# Reading a minibinder's interface with a Flavobacterium redoxin

The target is a redoxin domain-containing protein from Flavobacterium profundi, possibly just one domain of it.

Target sequence: MHSKMKNNFILVFLLCNFCWSQNFDEGTGLSKLNVGDTIPEFKFTNLEGHLINSTEYSGKYIYINFFATWCEPCIREMKLIEKDIWEIHKSNSNFIILSFGREDTDDDIKKFINQRKFTFPIFPDKDRTIYNLFAVSFIPRNYIINPEGIIIYSEGGFYKEEFEKMKEKLNLLLSK

Starting minibinder, 63 residues: MDPRLKEIAEKYLKKSGYFNGDDPNPPFNFGTRFVKFLSEEYGLTREEILEVMDYMEELAKRR

The predicted pose of the binder on its target:
Amino acid sequence: MHSKMKNNFILVFLLCNFCWSQNFDEGTGLSKLNVGDTIPEFKFTNLEGHLINSTEYSGKYIYINFFATWCEPCIREMKLIEKDIWEIHKSNSNFIILSFGREDTDDDIKKFINQRKFTFPIFPDKDRTIYNLFAVSFIPRNYIINPEGIIIYSEGGFYKEEFEKMKEKLNLLLSK
Amino acid sequence: MDPRLKEIAEKYLKKSGYFNGDDPNPPFNFGTRFVKFLSEEYGLTREEILEVMDYMEELAKRR
Repeated sequence: MHSKMKNNFILVFLLCNFCWSQNFDEGTGLSKLNVGDTIPEFKFTNLEGHLINSTEYSGKYIYINFFATWCEPCIREMKLIEKDIWEIHKSNSNFIILSFGREDTDDDIKKFINQRKFTFPIFPDKDRTIYNLFAVSFIPRNYIINPEGIIIYSEGGFYKEEFEKMKEKLNLLLSK
Repeated sequence: MDPRLKEIAEKYLKKSGYFNGDDPNPPFNFGTRFVKFLSEEYGLTREEILEVMDYMEELAKRR
């Protein structure tokens, strides 16, 4: 009887760790996926024409970023993502960034990469197919997906103070 | 589109940094807090908020 109660406390403790995220996109009606949801499998094509399945990243922490090449707040955020997230964690084989240009063509993304010199993975989402799995409106949008495919962080828009809090927690997760 | 919604879109697009690019801490962005703000401050419905946001994006693209 005592061992069952001890196991129940351990289970409750683990569930509380799941509730860690600070940036919930709750109650807006403009999100389709929220913290706690499992992401669907999706496919996209890189600039070389290769088809990529999202399941190739199973078992990793995935930082998903949605932007557009015309979006100045997105670009300001992407400079912080490059400096404070990607440069620090790009050699961690358990981590990847996937950035999708909502409604940007292949040529839009090629031009953007050549002009802005970001080094994390950036892809076109010309038909809005990937974005439409996650949300109805707004960019920038950011999600962190744990190794089990569950969203543990979601933020619509850019808030520098929330970015700093997310960065600190991501660093702790990836240091393990 | 209701002229009131256009005025709201134009007002907050100017504050958002889309046009002025260099603000390190823009007072508004197009995320969850802005949706809540529009609902609470202006009493906008979900549909009206989407209209405001779509118009703001249209204006931002023209720059």

The site includes the target's loops around T28, W70, F138 and Y159, along with neighboring helices and strands. The binder faces it with a long loop and its second and third helices. All structures and outcomes here are computed, and none has been confirmed by experiment.

Each variant mutates the current lead, initially the starting design, and is compared with it.

## L50P+K61L

Problem: What do proline and leucine do in helix 3?

Solution: The calculation strongly disfavors the pair. Binder L50 originally touches target L30, and K61 meets target W70 and E103. The variant has no reliable pose. Proline may disrupt the helix, but losing lysine's charge could also matter.

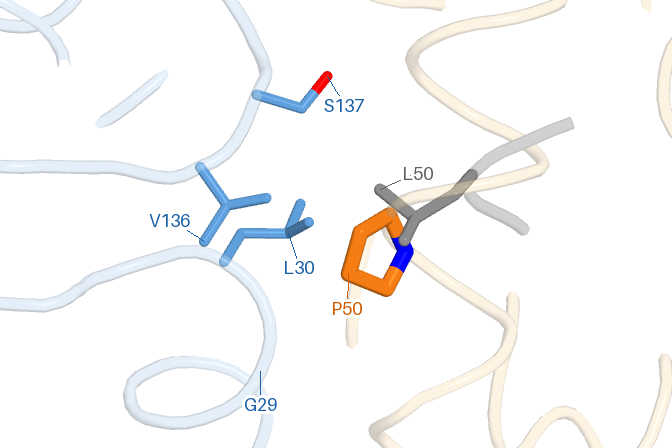
L50P near target L30, V136 and S137, with the old side chain gray, the new one orange and target residues blue. Only one of the repeated predictions is pictured each time, with dashes for its possible hydrogen bonds; the description keeps to bonds found in a majority of the models.

## P27D

Problem: How does aspartate compare with this loop proline?

Solution: Predicted binding is essentially unchanged. Neither residue holds a steady target contact, which probably explains the tolerance. The lead stays.

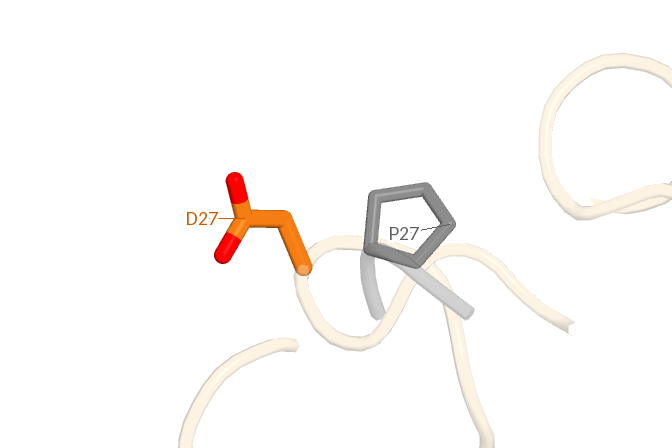
P27D, with no target residue close enough to draw.

## G31M

Problem: What happens when this loop glycine becomes methionine?

Solution: The calculation is indifferent, so the lead stays. Glycine only grazes the target, whereas methionine rests against target L30 and F138. However, the pose shifts and hydrogen bonds to the backbone of target G156 and F158 disappear, perhaps cancelling the gain.

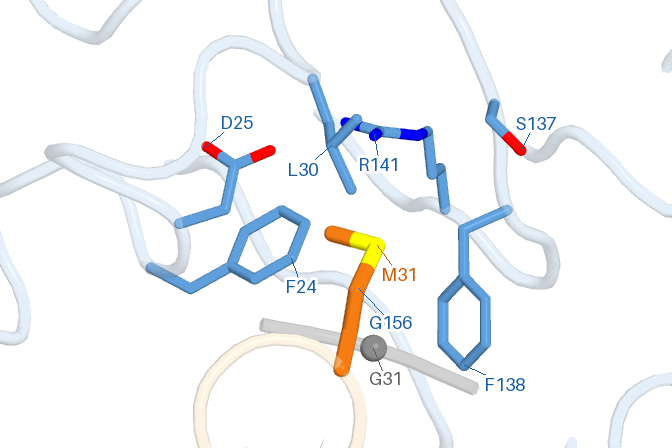
G31M among target L30, F138 and G156.

## Y18Q+R46D

Problem: How do glutamine in the loop and aspartate in helix 3 fare?

Solution: The variant is predicted to bind worse, with no dependable pose. It replaces a ring lying against target W70, C71 and P73, and an arginine hydrogen-bonded to target G29's backbone. Either loss could be responsible.

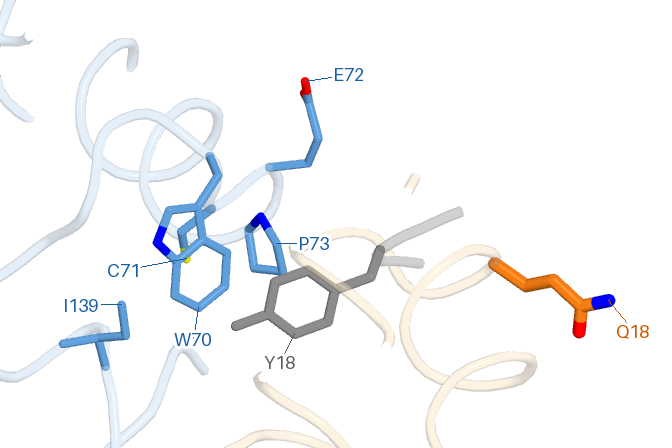
Y18Q overlaid on the earlier pose, near target W70, C71 and P73.

## N29Q+A60H

Problem: What comes of enlarging a loop residue and a helix 3 residue?

Solution: The combination is computed to be unfavorable. In the lead, N29 hydrogen-bonds to target F158 and Y159, and A60 sits against target W70. Either larger residue might crowd its neighbors, but the variant's placement is too uncertain to tell.

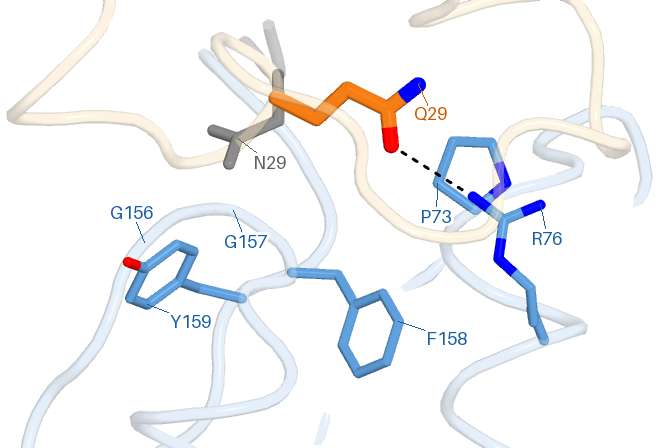
N29Q near target F158 and Y159.

## F34Y+D54Q

Problem: Do these polar substitutions in helices 2 and 3 matter?

Solution: The prediction hardly moves, and neither is kept. F34 only brushes target Y159, as D54 does target S137, and their replacements make no steady contact. Both positions appear peripheral.

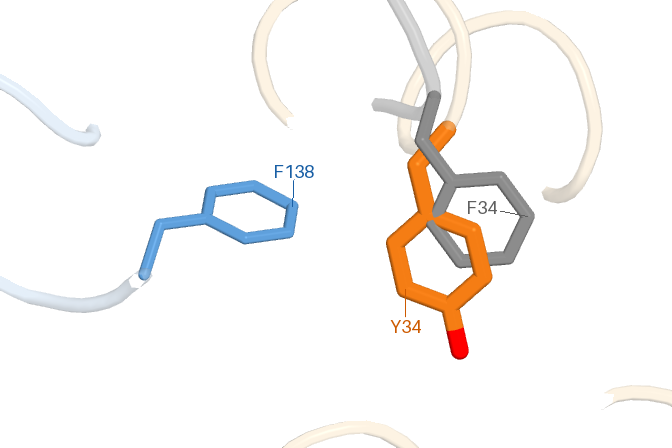
F34Y beside target F138.

## P26N+F28I

Problem: What follows from placing asparagine and isoleucine in the loop?

Solution: The calculation favors this variant, which becomes the current lead. F28 has no steady partner, but I28 lies against target R76. Position 26 goes from grazing that arginine to no steady contact. Although some contacts are lost, binder Y18, F30 and G31 gain backbone hydrogen bonds to target R76, F158 and Y159, respectively. The loop may settle more comfortably, though neither mutation can be credited alone.

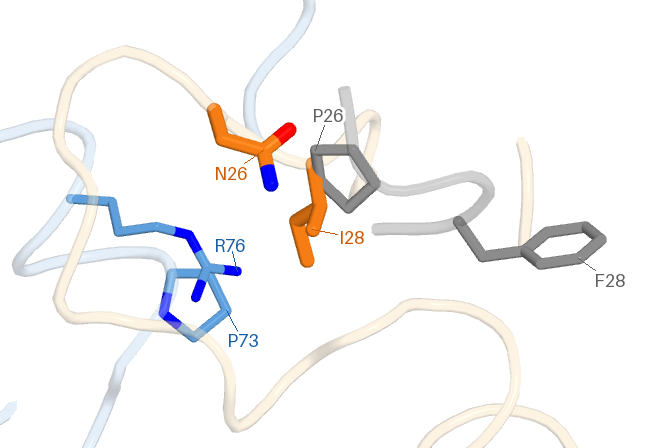
P26N+F28I near target P73 and R76, with the old binder overlaid on the new pose.

## R33P

Problem: What does proline do in helix 2?

Solution: Predicted binding is far worse, and no trustworthy pose emerges. R33 lies against target F24 and Y159 and hydrogen-bonds to the latter through its backbone. Proline lacks both the long side chain and the backbone NH, so it plausibly cannot fill that role.

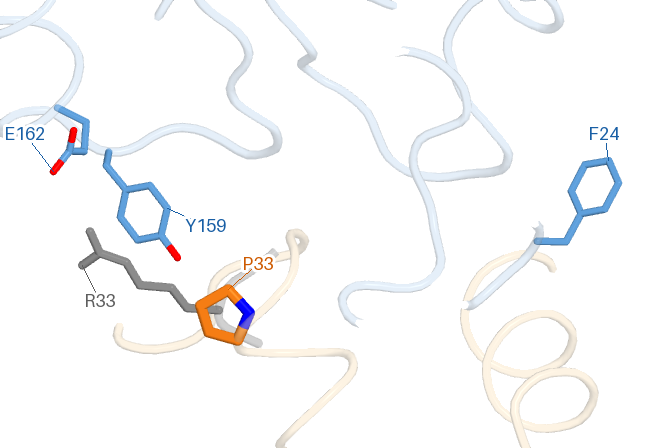
R33P near target F24, Y159 and E162.

## E57D

Problem: How does a shorter acid fare in helix 3?

Solution: Aspartate is computed to be favorable and joins the lead. Both acids touch target W70 and form a salt bridge with target R102. The contacts do not explain the gain, though a shorter side chain may hold the bridge with less flexibility.

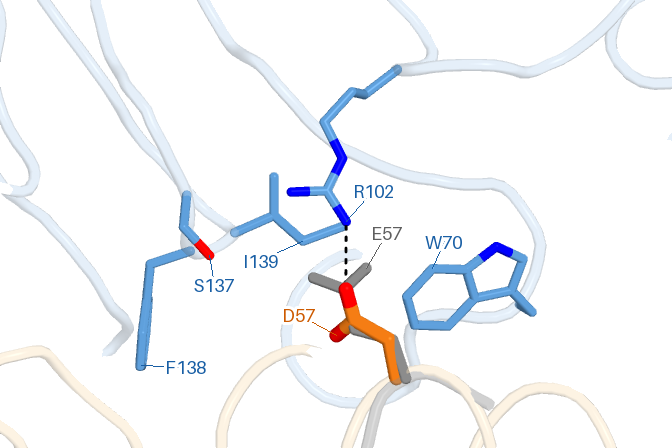
E57D beside target W70 and R102.

## M53I

Problem: How does isoleucine compare with methionine in helix 3?

Solution: The variant is predicted to bind better and takes over as lead. Both residues press against target F138. With the partner unchanged, the reason is uncertain, but a stiffer, branched hydrophobic side chain may fit the ring more snugly.

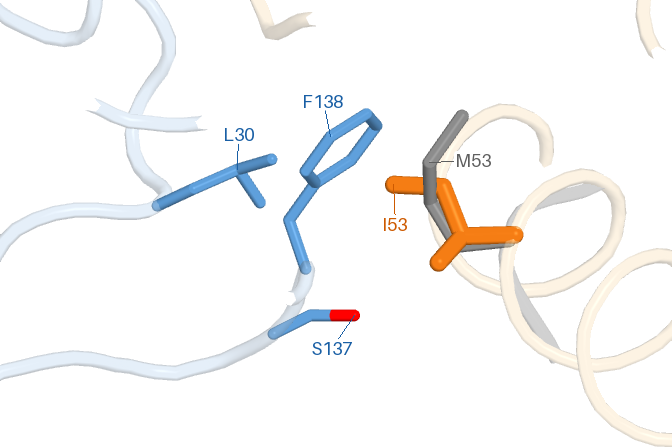
M53I near target L30, S137 and F138.

## L50A

Problem: What is the effect of trimming this helix 3 leucine?

Solution: Alanine is disfavored by the calculation. In this lead, either residue only skims target L30, V136 and S137, so direct contacts explain little. The binder's loop trades hydrogen bonds, losing those from N20 and G21 to target R76, which suggests an indirect effect.

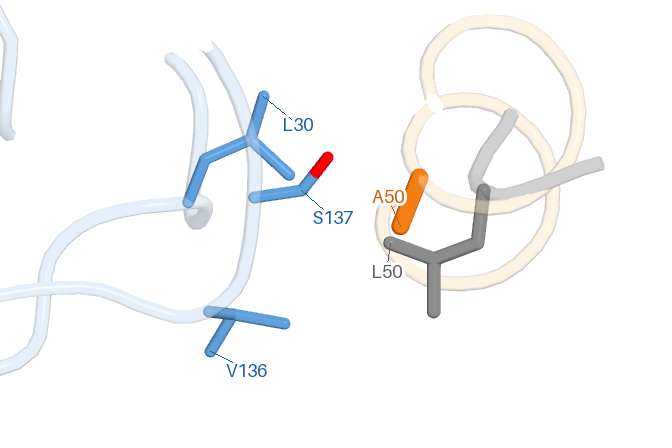
L50A near target L30, V136 and S137.

## F19R+R33W

Problem: What if the loop gains an arginine while helix 2 gains a tryptophan?

Solution: The result is computed to be highly unfavorable, without a credible pose. The variant gives up F19, which rests on target E72, and R33, here salt-bridged to target E162. Losing R33 fits the R33P result, but F19R may contribute too.

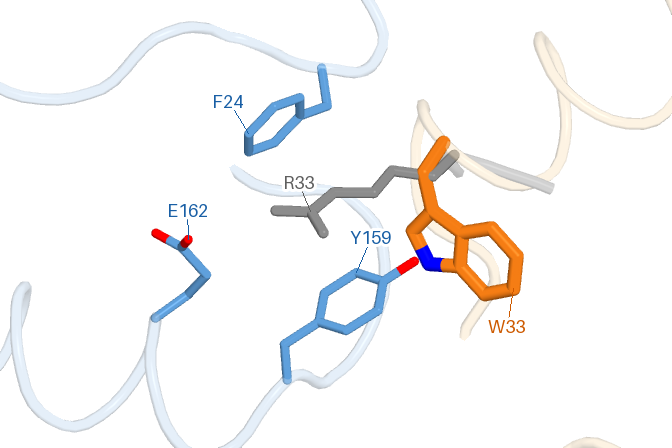
R33W overlaid on the earlier pose, near target F24, Y159 and E162.

## I28N+D57E

Problem: How does a polar loop residue combine with the original helix 3 glutamate?

Solution: This pair is predicted to bind much worse. I28 now nestles among target P73, R76 and F158, whereas asparagine makes no steady contact, and the pose shifts. E57 keeps the bridge to target R102, but already trailed aspartate in the earlier comparison. Both mutations probably contribute.

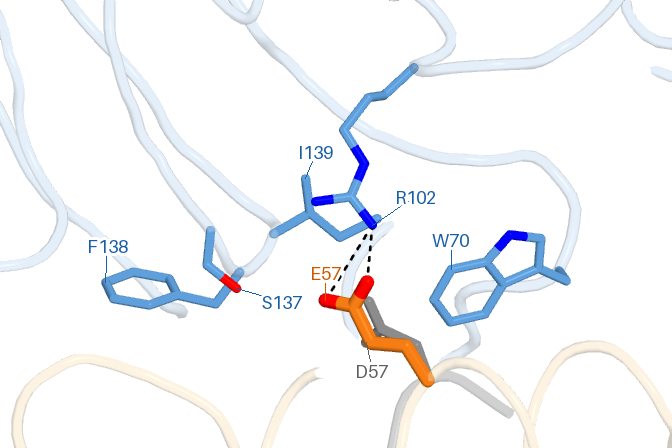
D57E beside target W70 and R102.

## V35Q

Problem: What does glutamine do in place of this helix 2 valine?

Solution: The calculation disfavors it heavily. Valine contacts target T28, L30 and F138, while glutamine retains only F138, and loop contacts with target R76 and K79 also drop away. This largely nonpolar patch seems to suit a compact hydrophobic residue.

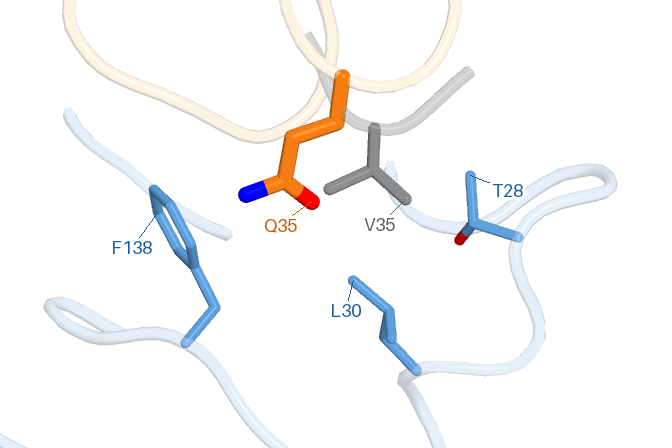
V35Q among target T28, L30 and F138.

## I53E

Problem: How does an acid fare at this helix 3 position?

Solution: Predicted binding is worse. Glutamate keeps isoleucine's contact with target F138, hydrogen-bonds to its backbone, touches target S137 and forms a salt bridge with target R102. These additions may not repay the cost of stripping water from a charge beside an aromatic ring.

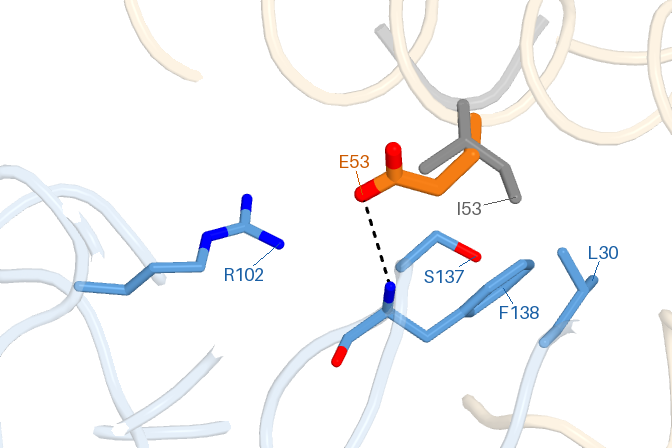
I53E near target R102, S137 and F138.

## Y18K

Problem: What happens with lysine in place of the loop tyrosine?

Solution: Lysine is computed to be very unfavorable. Tyrosine rests on target P73, but lysine finds no steady partner. The pose shifts and neighboring loop residues lose contacts with target E72, R76 and K79, suggesting that the ring anchors this stretch.

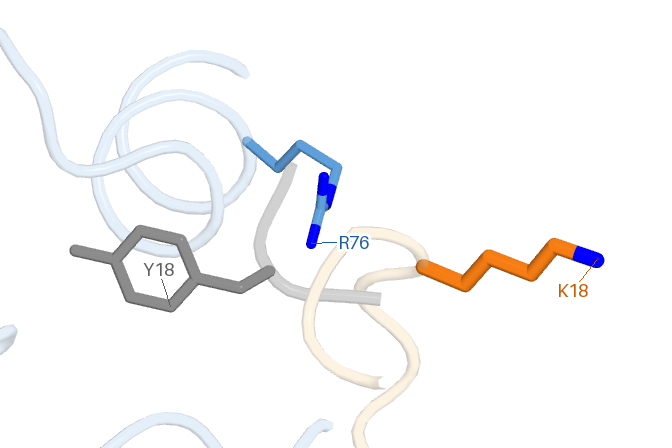
Y18K near target R76, with the old binder overlaid on the new pose.

## D22R

Problem: What does reversing this loop charge do?

Solution: The reversal is disfavored by the calculation. Aspartate forms a salt bridge with target K79, whereas arginine has no lasting contact, and the backbone bonds of binder N20 and G21 to target R76 vanish. The target's positive charges here likely prefer an acid.

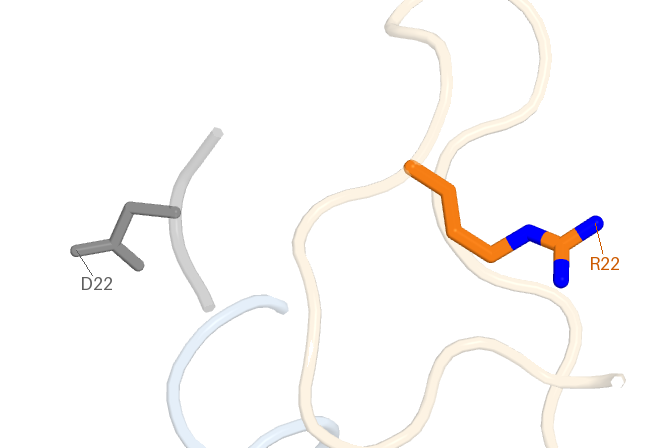
D22R, with the old binder overlaid on the new pose and no target residue close enough to draw.

## A60E

Problem: How does glutamate compare with alanine late in helix 3?

Solution: It is predicted to bind far worse. Both residues touch target W70, but the pose shifts and the loop loses hydrogen bonds to target E72 and R76. Glutamate may be too bulky here, or be repelled by target E72.

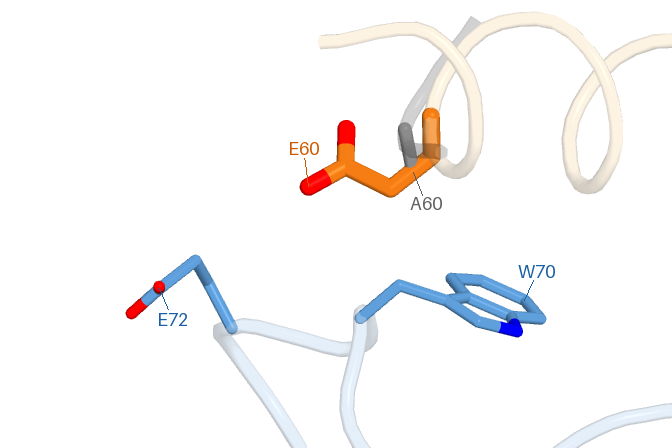
A60E beside target W70 and E72.

## Y18I+D22Y

Problem: What do isoleucine and tyrosine do together in the loop?

Solution: The calculation strongly disfavors them, and the pose is unresolved. The variant removes both the ring on target P73 and the acid paired with target K79. Their shares cannot be separated, though Y18K and D22R each lowered predicted binding alone.

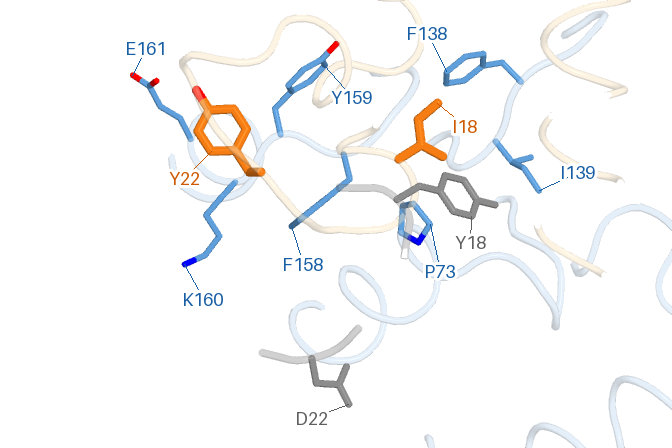
Y18I+D22Y overlaid on the earlier pose, near target P73, F138 and Y159.

## The final design

The best design carries P26N+F28I+M53I+E57D. It is predicted to bind far better than the start, and its interface is modelled with confidence.

Final sequence: MDPRLKEIAEKYLKKSGYFNGDDPNNPINFGTRFVKFLSEEYGLTREEILEVIDYMDELAKRR

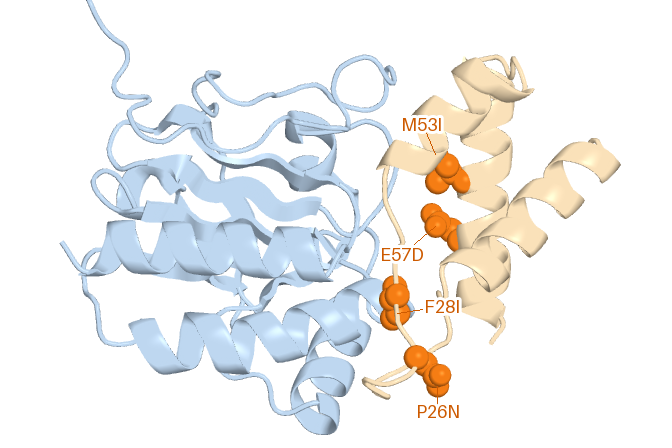
The final complex, with the target pale blue, the binder pale orange and side chains that differ from the start as orange spheres.

## What this target wants

Around target F138, the predictions favor compact hydrophobic side chains: valine at binder position 35 and isoleucine at 53. Near target W70, they favor a small alanine at 60 and an aspartate at 57 that reaches target R102.

In the binder's loop, they favor tyrosine at 18 against target P73, an acid at 22 facing target K79 and, on evidence from paired mutations, isoleucine at 28. Backbone hydrogen bonds to target E72, R76, G156, F158 and Y159 complete the modelled interface, alongside binder R33 paired with target E162.

The calculations argue against polar or charged replacements at the hydrophobic contacts, a positive charge at 22, proline at 33 and trimming L50 to alanine. Positions 27, 34 and 54 appear more forgiving. Extra contacts alone do not ensure better predicted binding, because their chemistry must also suit the surface they meet.